Engineer: The target is subunit IIB of a bacterial PTS ascorbate transporter: MKITVVCGNGLGTSLMMEMSIKSILKDLSVSADVDHVDLGSAKGTPSDIYVGTKDIAEQLAAQSVAGKIVALENMIDKKAMRERLSVVLTELGAL

The starting design is a 72-residue minibinder: SRAFERFFRRVFEAVDDRLGEDNPAWRRFLRIAAEGSDRTRDRARRAVRALRRVLERRGLRRQVRVLDEVLN

Where do they meet?

Analyst: Every structure and binding outcome here is computed, not measured. The binder's first helix lays F8, R9 and F12 over a greasy helical patch, target L15, M16 and M19. Its second helix covers target M16 and I76, and the loop between them meets target D77, K78 and K79. Each variant builds on the best design so far, the incumbent, and is compared with it.

Engineer: Does E5Y with E21D reduce affinity?

Analyst: Yes, predicted affinity falls. Binder E5, in the first helix, rests on target L15, and loop residue E21 hydrogen-bonds to the backbone of target K78 and K79. The variant cannot be placed reliably, so its contacts offer no explanation.

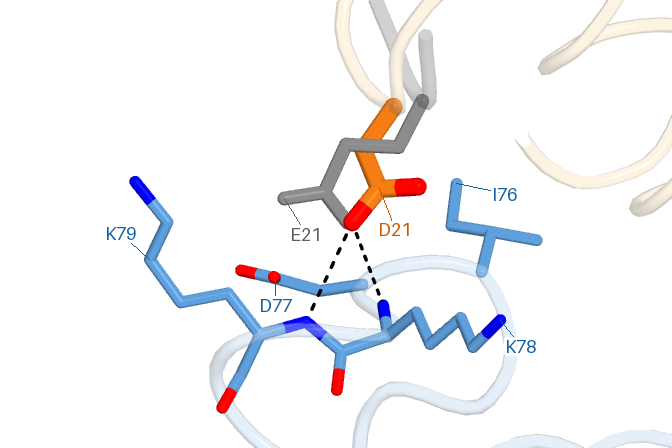
E21D near target I76, D77, K78 and K79, with the old side chain gray, the new one orange and target residues blue. Only one of the repeated predictions is pictured each time, with dashes for its possible hydrogen bonds; the discussion ignores those that don't recur across predictions.

Engineer: Does E21D with A33V enhance binding?

Analyst: Yes, modelled binding improves, and both substitutions carry forward. The shorter D21 keeps only the backbone bond to target K78, and binder D17 loses its salt bridge to that lysine. In the second helix, V33 settles against target G12, which alanine only grazed. Valine plausibly fills space beside the glycine, though neither substitution is isolated.

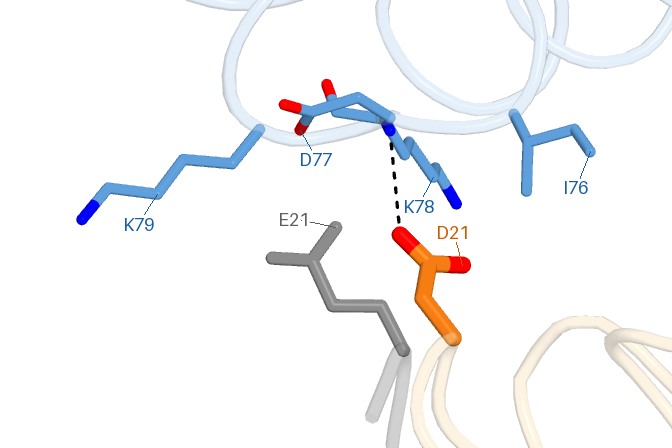
E21D beside target I76, D77, K78 and K79.

Engineer: Were the binder to carry G36A, how would it fare?

Analyst: Likely worse than the incumbent, by prediction. This loop glycine makes no lasting target contact, and alanine merely brushes target G12. The loop may need glycine's backbone freedom.

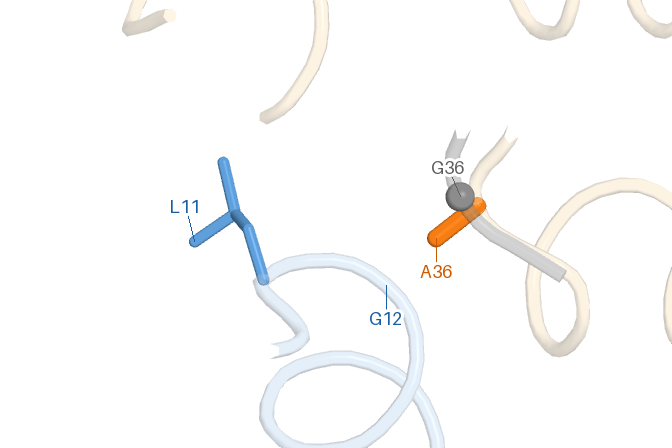
G36A near target L11 and G12.

Engineer: Give me a call on L30R: keep, cut, or indifferent?

Analyst: Keep; predicted binding improves. In the second helix, arginine preserves leucine's packing against target M16 and I76 and adds a hydrogen bond to the I76 backbone. Its long stem seems to replace leucine while its tip reaches a polar partner.

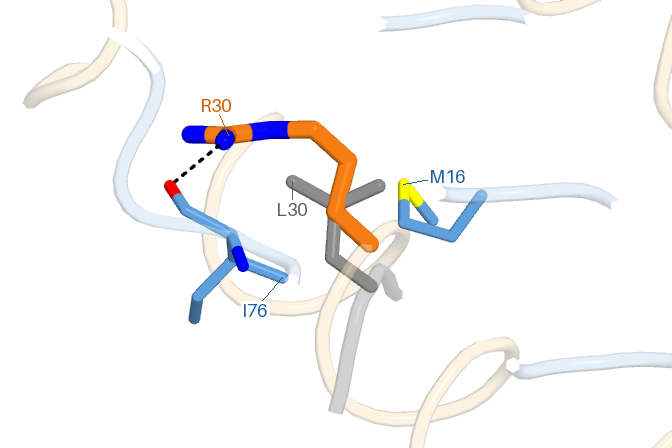
L30R with target M16 and I76.

Engineer: Characterise the effect of E13A with V33A.

Analyst: Strongly unfavourable: computed binding suffers badly. Binder position 13, in the first helix, loses target M19, and position 33 loses target G12 while retaining M16. Binder F8 also leaves both methionines. Trimming both side chains probably loosens the hydrophobic interface, but their shares are unclear.

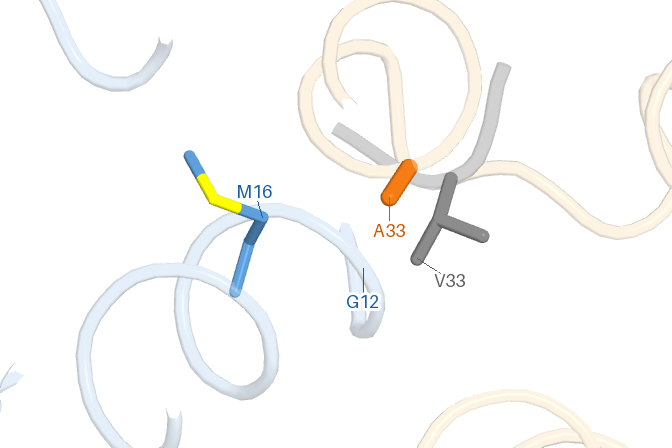
V33A with target G12 and M16.

Engineer: Does R9E reduce affinity?

Analyst: Yes, it is predicted to. Either residue at this first-helix position touches target M19, but glutamate forfeits the salt bridge to target E18. That apparently outweighs removing a positive charge from beside target K22.

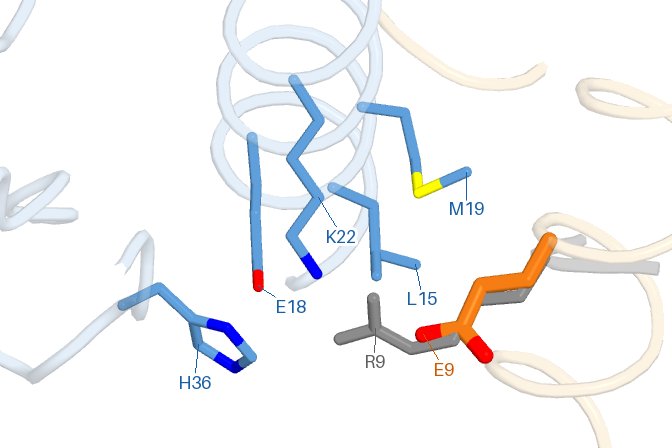
R9E among target L15, E18, M19 and K22.

Engineer: Does the variant with E5R, D21W and R30W enhance binding?

Analyst: No, modelled binding drops sharply. The replaced residues pack against target L15 and M16 and bond to the backbone of target K78 and I76. No dependable arrangement emerges for the variant, so the damage cannot be traced to one substitution.

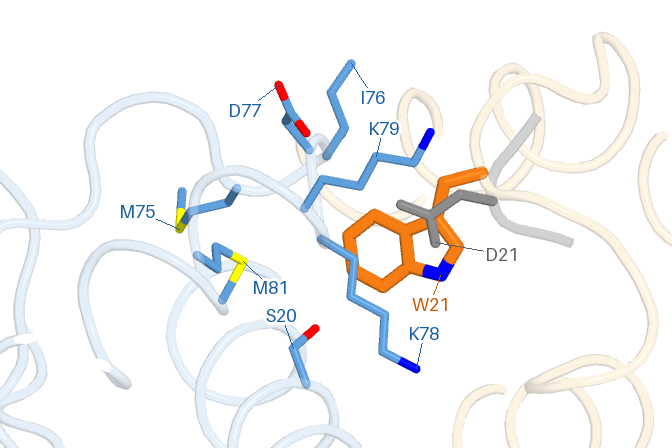
D21W near target I76, D77, K78 and K79.

Engineer: How would the binder fare with R27S and R30Q?

Analyst: It is expected to do far worse than the incumbent. In the second helix, serine loses R27's contact with target I76. Glutamine still lies against target M16 and I76 but lacks the backbone hydrogen bond. Either loss could matter.

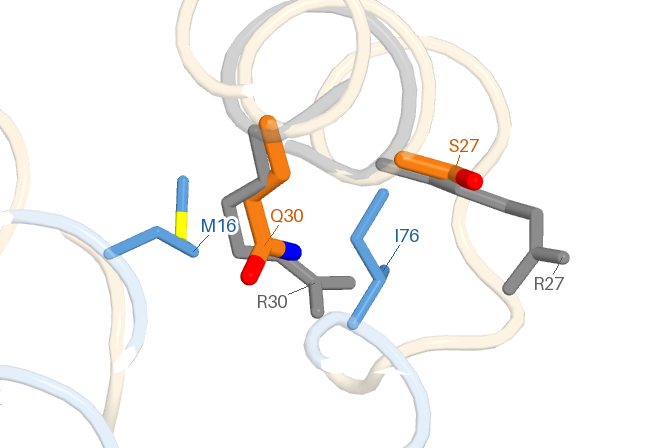
R30Q and R27S with target M16 and I76.

Engineer: Keep, cut, or indifferent on D17I?

Analyst: Cut; predicted binding worsens. This first-helix aspartate only skims target K26, and isoleucine finds no steady partner. Binder A34 also slips off target M16, but the local contacts explain little.

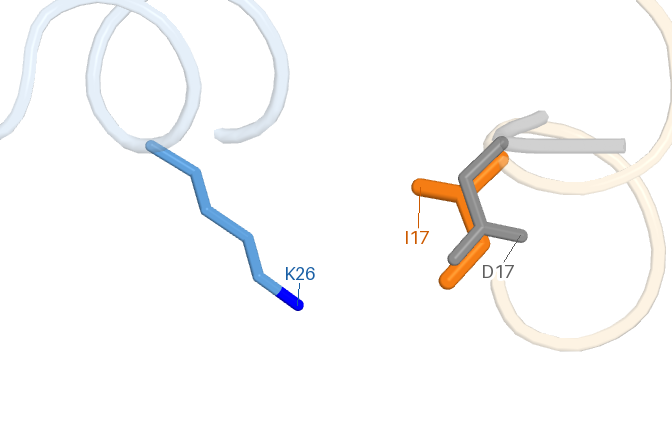
D17I near target K26.

Engineer: Characterise A34I, V48A and A50D together.

Analyst: Favourable: computed binding improves, and all three join the incumbent. Second-helix position 34 trades a backbone hydrogen bond with target T13 for packing on target M75, while retaining M16. Binder F12 also gains target M16. Positions 48 and 50, in the third helix, engage no target residue before or after. Broader methionine coverage is a plausible cause, though A34I is not isolated.

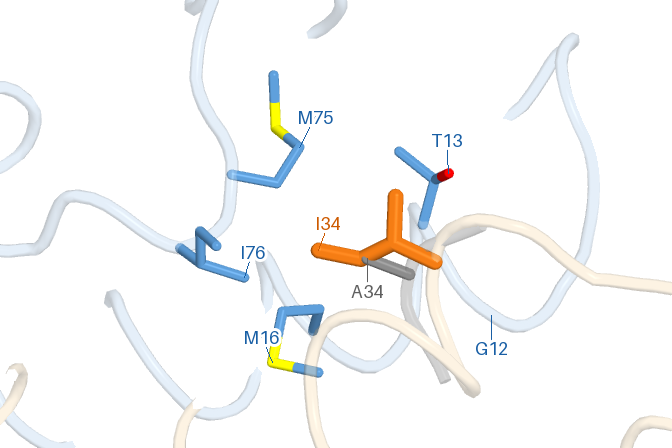
A34I among target T13, M16, M75 and I76.

Engineer: Do F12I, D21E and R27I reduce affinity?

Analyst: Yes, predicted affinity falls steeply. In the first helix, I12 keeps target M16 and M19 but loses S20. Binder E21 retains the bond to target K78 and adds packing there, while I27 gives up a faint touch on target I76. Binder F8 leaves both methionines and V33 leaves target G12, suggesting a wider disturbance with no single proven culprit.

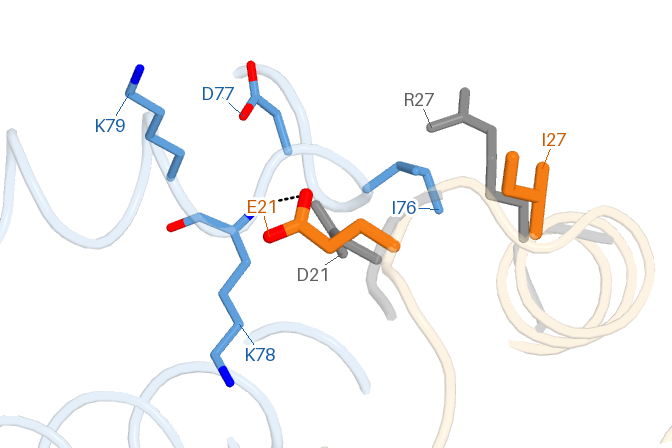
D21E and R27I with target I76, D77, K78 and K79.

Engineer: Does R46L enhance binding?

Analyst: No, modelled binding is essentially unaltered, and the incumbent stays. Neither side chain at this third-helix position engages the target.

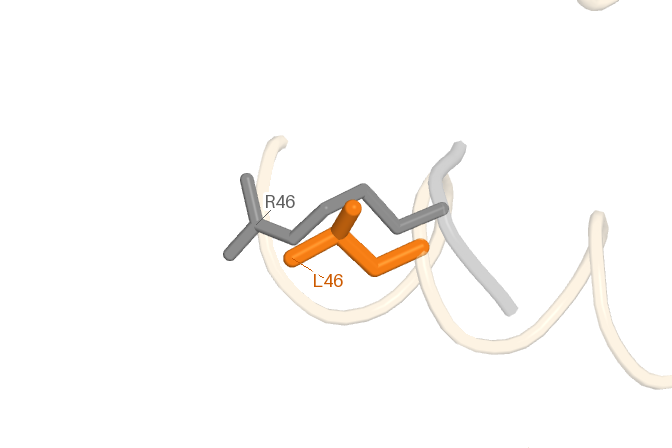
R46L, with no target residue near enough to draw.

Engineer: Were the binder to carry A44T, how would it compare?

Analyst: Likely far worse, the predictions say. Neither residue contacts the target from this third-helix position, yet binder V33 loses target G12. Branched threonine might disturb how the binder's helices pack, but direct contacts do not explain the drop.

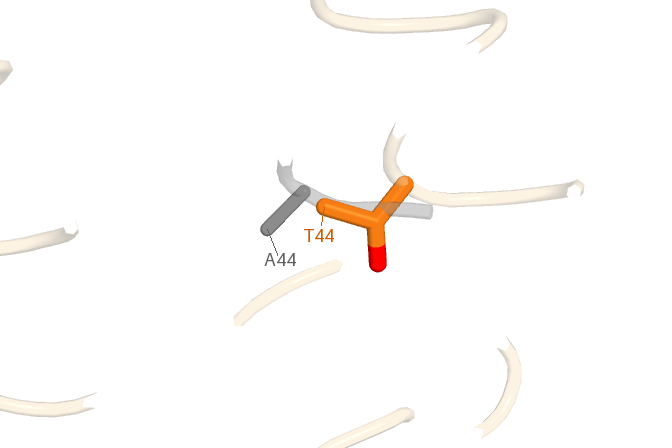
A44T, with no target residue in drawing range.

Engineer: What is your call on F4I?

Analyst: Cut; predicted binding worsens greatly. Neither residue holds the target, but binder F8, one turn along the first helix, loses target M19. The F4 ring may support the interface from behind.

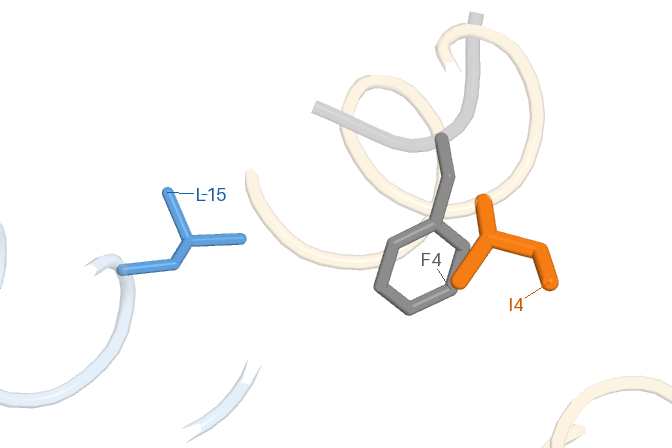
F4I near target L15.

Engineer: Characterise I34L with R41Q and L60H.

Analyst: Neutral: computed binding is about level, so none is adopted. Leucine keeps target M16 and M75 and adds T13, suggesting either hydrophobic side chain suits position 34. Binder positions 41, in the third helix, and 60, in a loop, stay off the target.

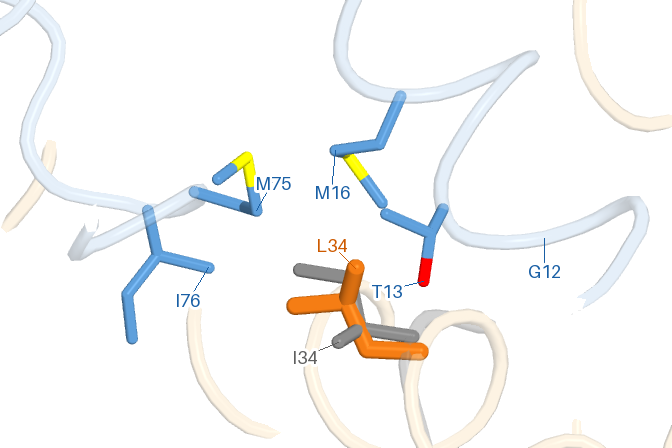
I34L among target T13, M16, M75 and I76.

Engineer: Does R31M reduce affinity?

Analyst: No, predicted affinity stays about the same, and the incumbent keeps R31. Both side chains lean on target I76 from the second helix, so the charge appears dispensable.

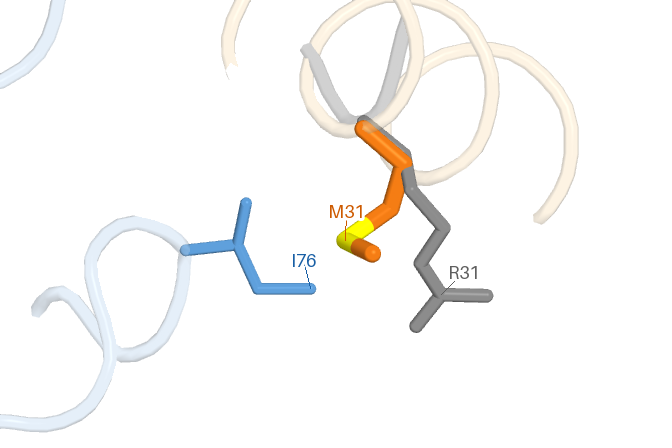
R31M beside target I76.

Engineer: Does the variant with F8L, R30D and R31K enhance binding?

Analyst: No, it is predicted to bind far more weakly. Binder L8 keeps target L15 and gains G12 but abandons M16 and M19. Binder D30 exchanges target M16 for M75 and moves its backbone bond from I76 to M75, while K31 loses target I76. The bridge from binder R9 to target E18 also breaks. Uncovering M16 and M19 probably contributes, though the substitutions cannot be separated.

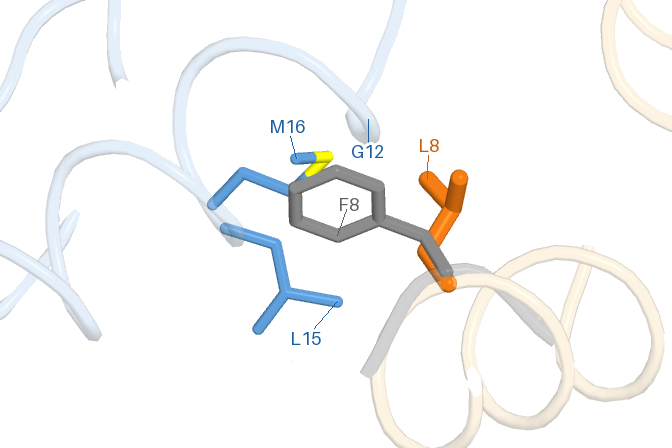
F8L with target G12, L15 and M16, the old binder laid onto the new pose.

Engineer: Which design comes out best?

Analyst: The one carrying E21D, L30R, A33V, A34I, V48A and A50D. It is predicted to bind far better than the start, with a confidently modelled interface: SRAFERFFRRVFEAVDDRLGDDNPAWRRFRRIVIEGSDRTRDRARRAARDLRRVLERRGLRRQVRVLDEVLN

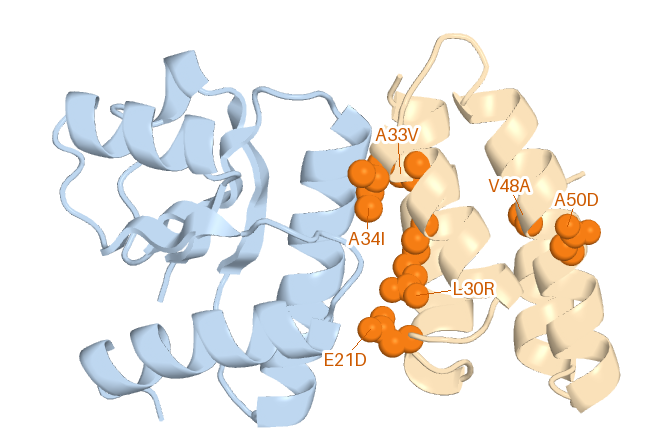
The final complex, target pale blue and binder pale orange, with side chains that differ from the start as orange spheres.

Engineer: What does this target want from a binder?

Analyst: The predictions favour hydrophobic cover for target L15, M16, M19 and M75, supplied by phenylalanines at binder positions 8 and 12 and isoleucine or leucine at 34, with valine at 33 against target G12. Binder position 30 does best with arginine, which both packs and bonds to the backbone of target I76, while 31 accepts arginine or methionine. Around that core, binder R9 pairs with target E18, binder D16 with target S23 and K78, and binder D21 with the K78 backbone.

They disfavour shrinking the packing side chains, reversing the charge at binder position 9, or putting isoleucine at 17. They also favour leaving binder F4, G36 and A44 alone, even though none steadily touches the target.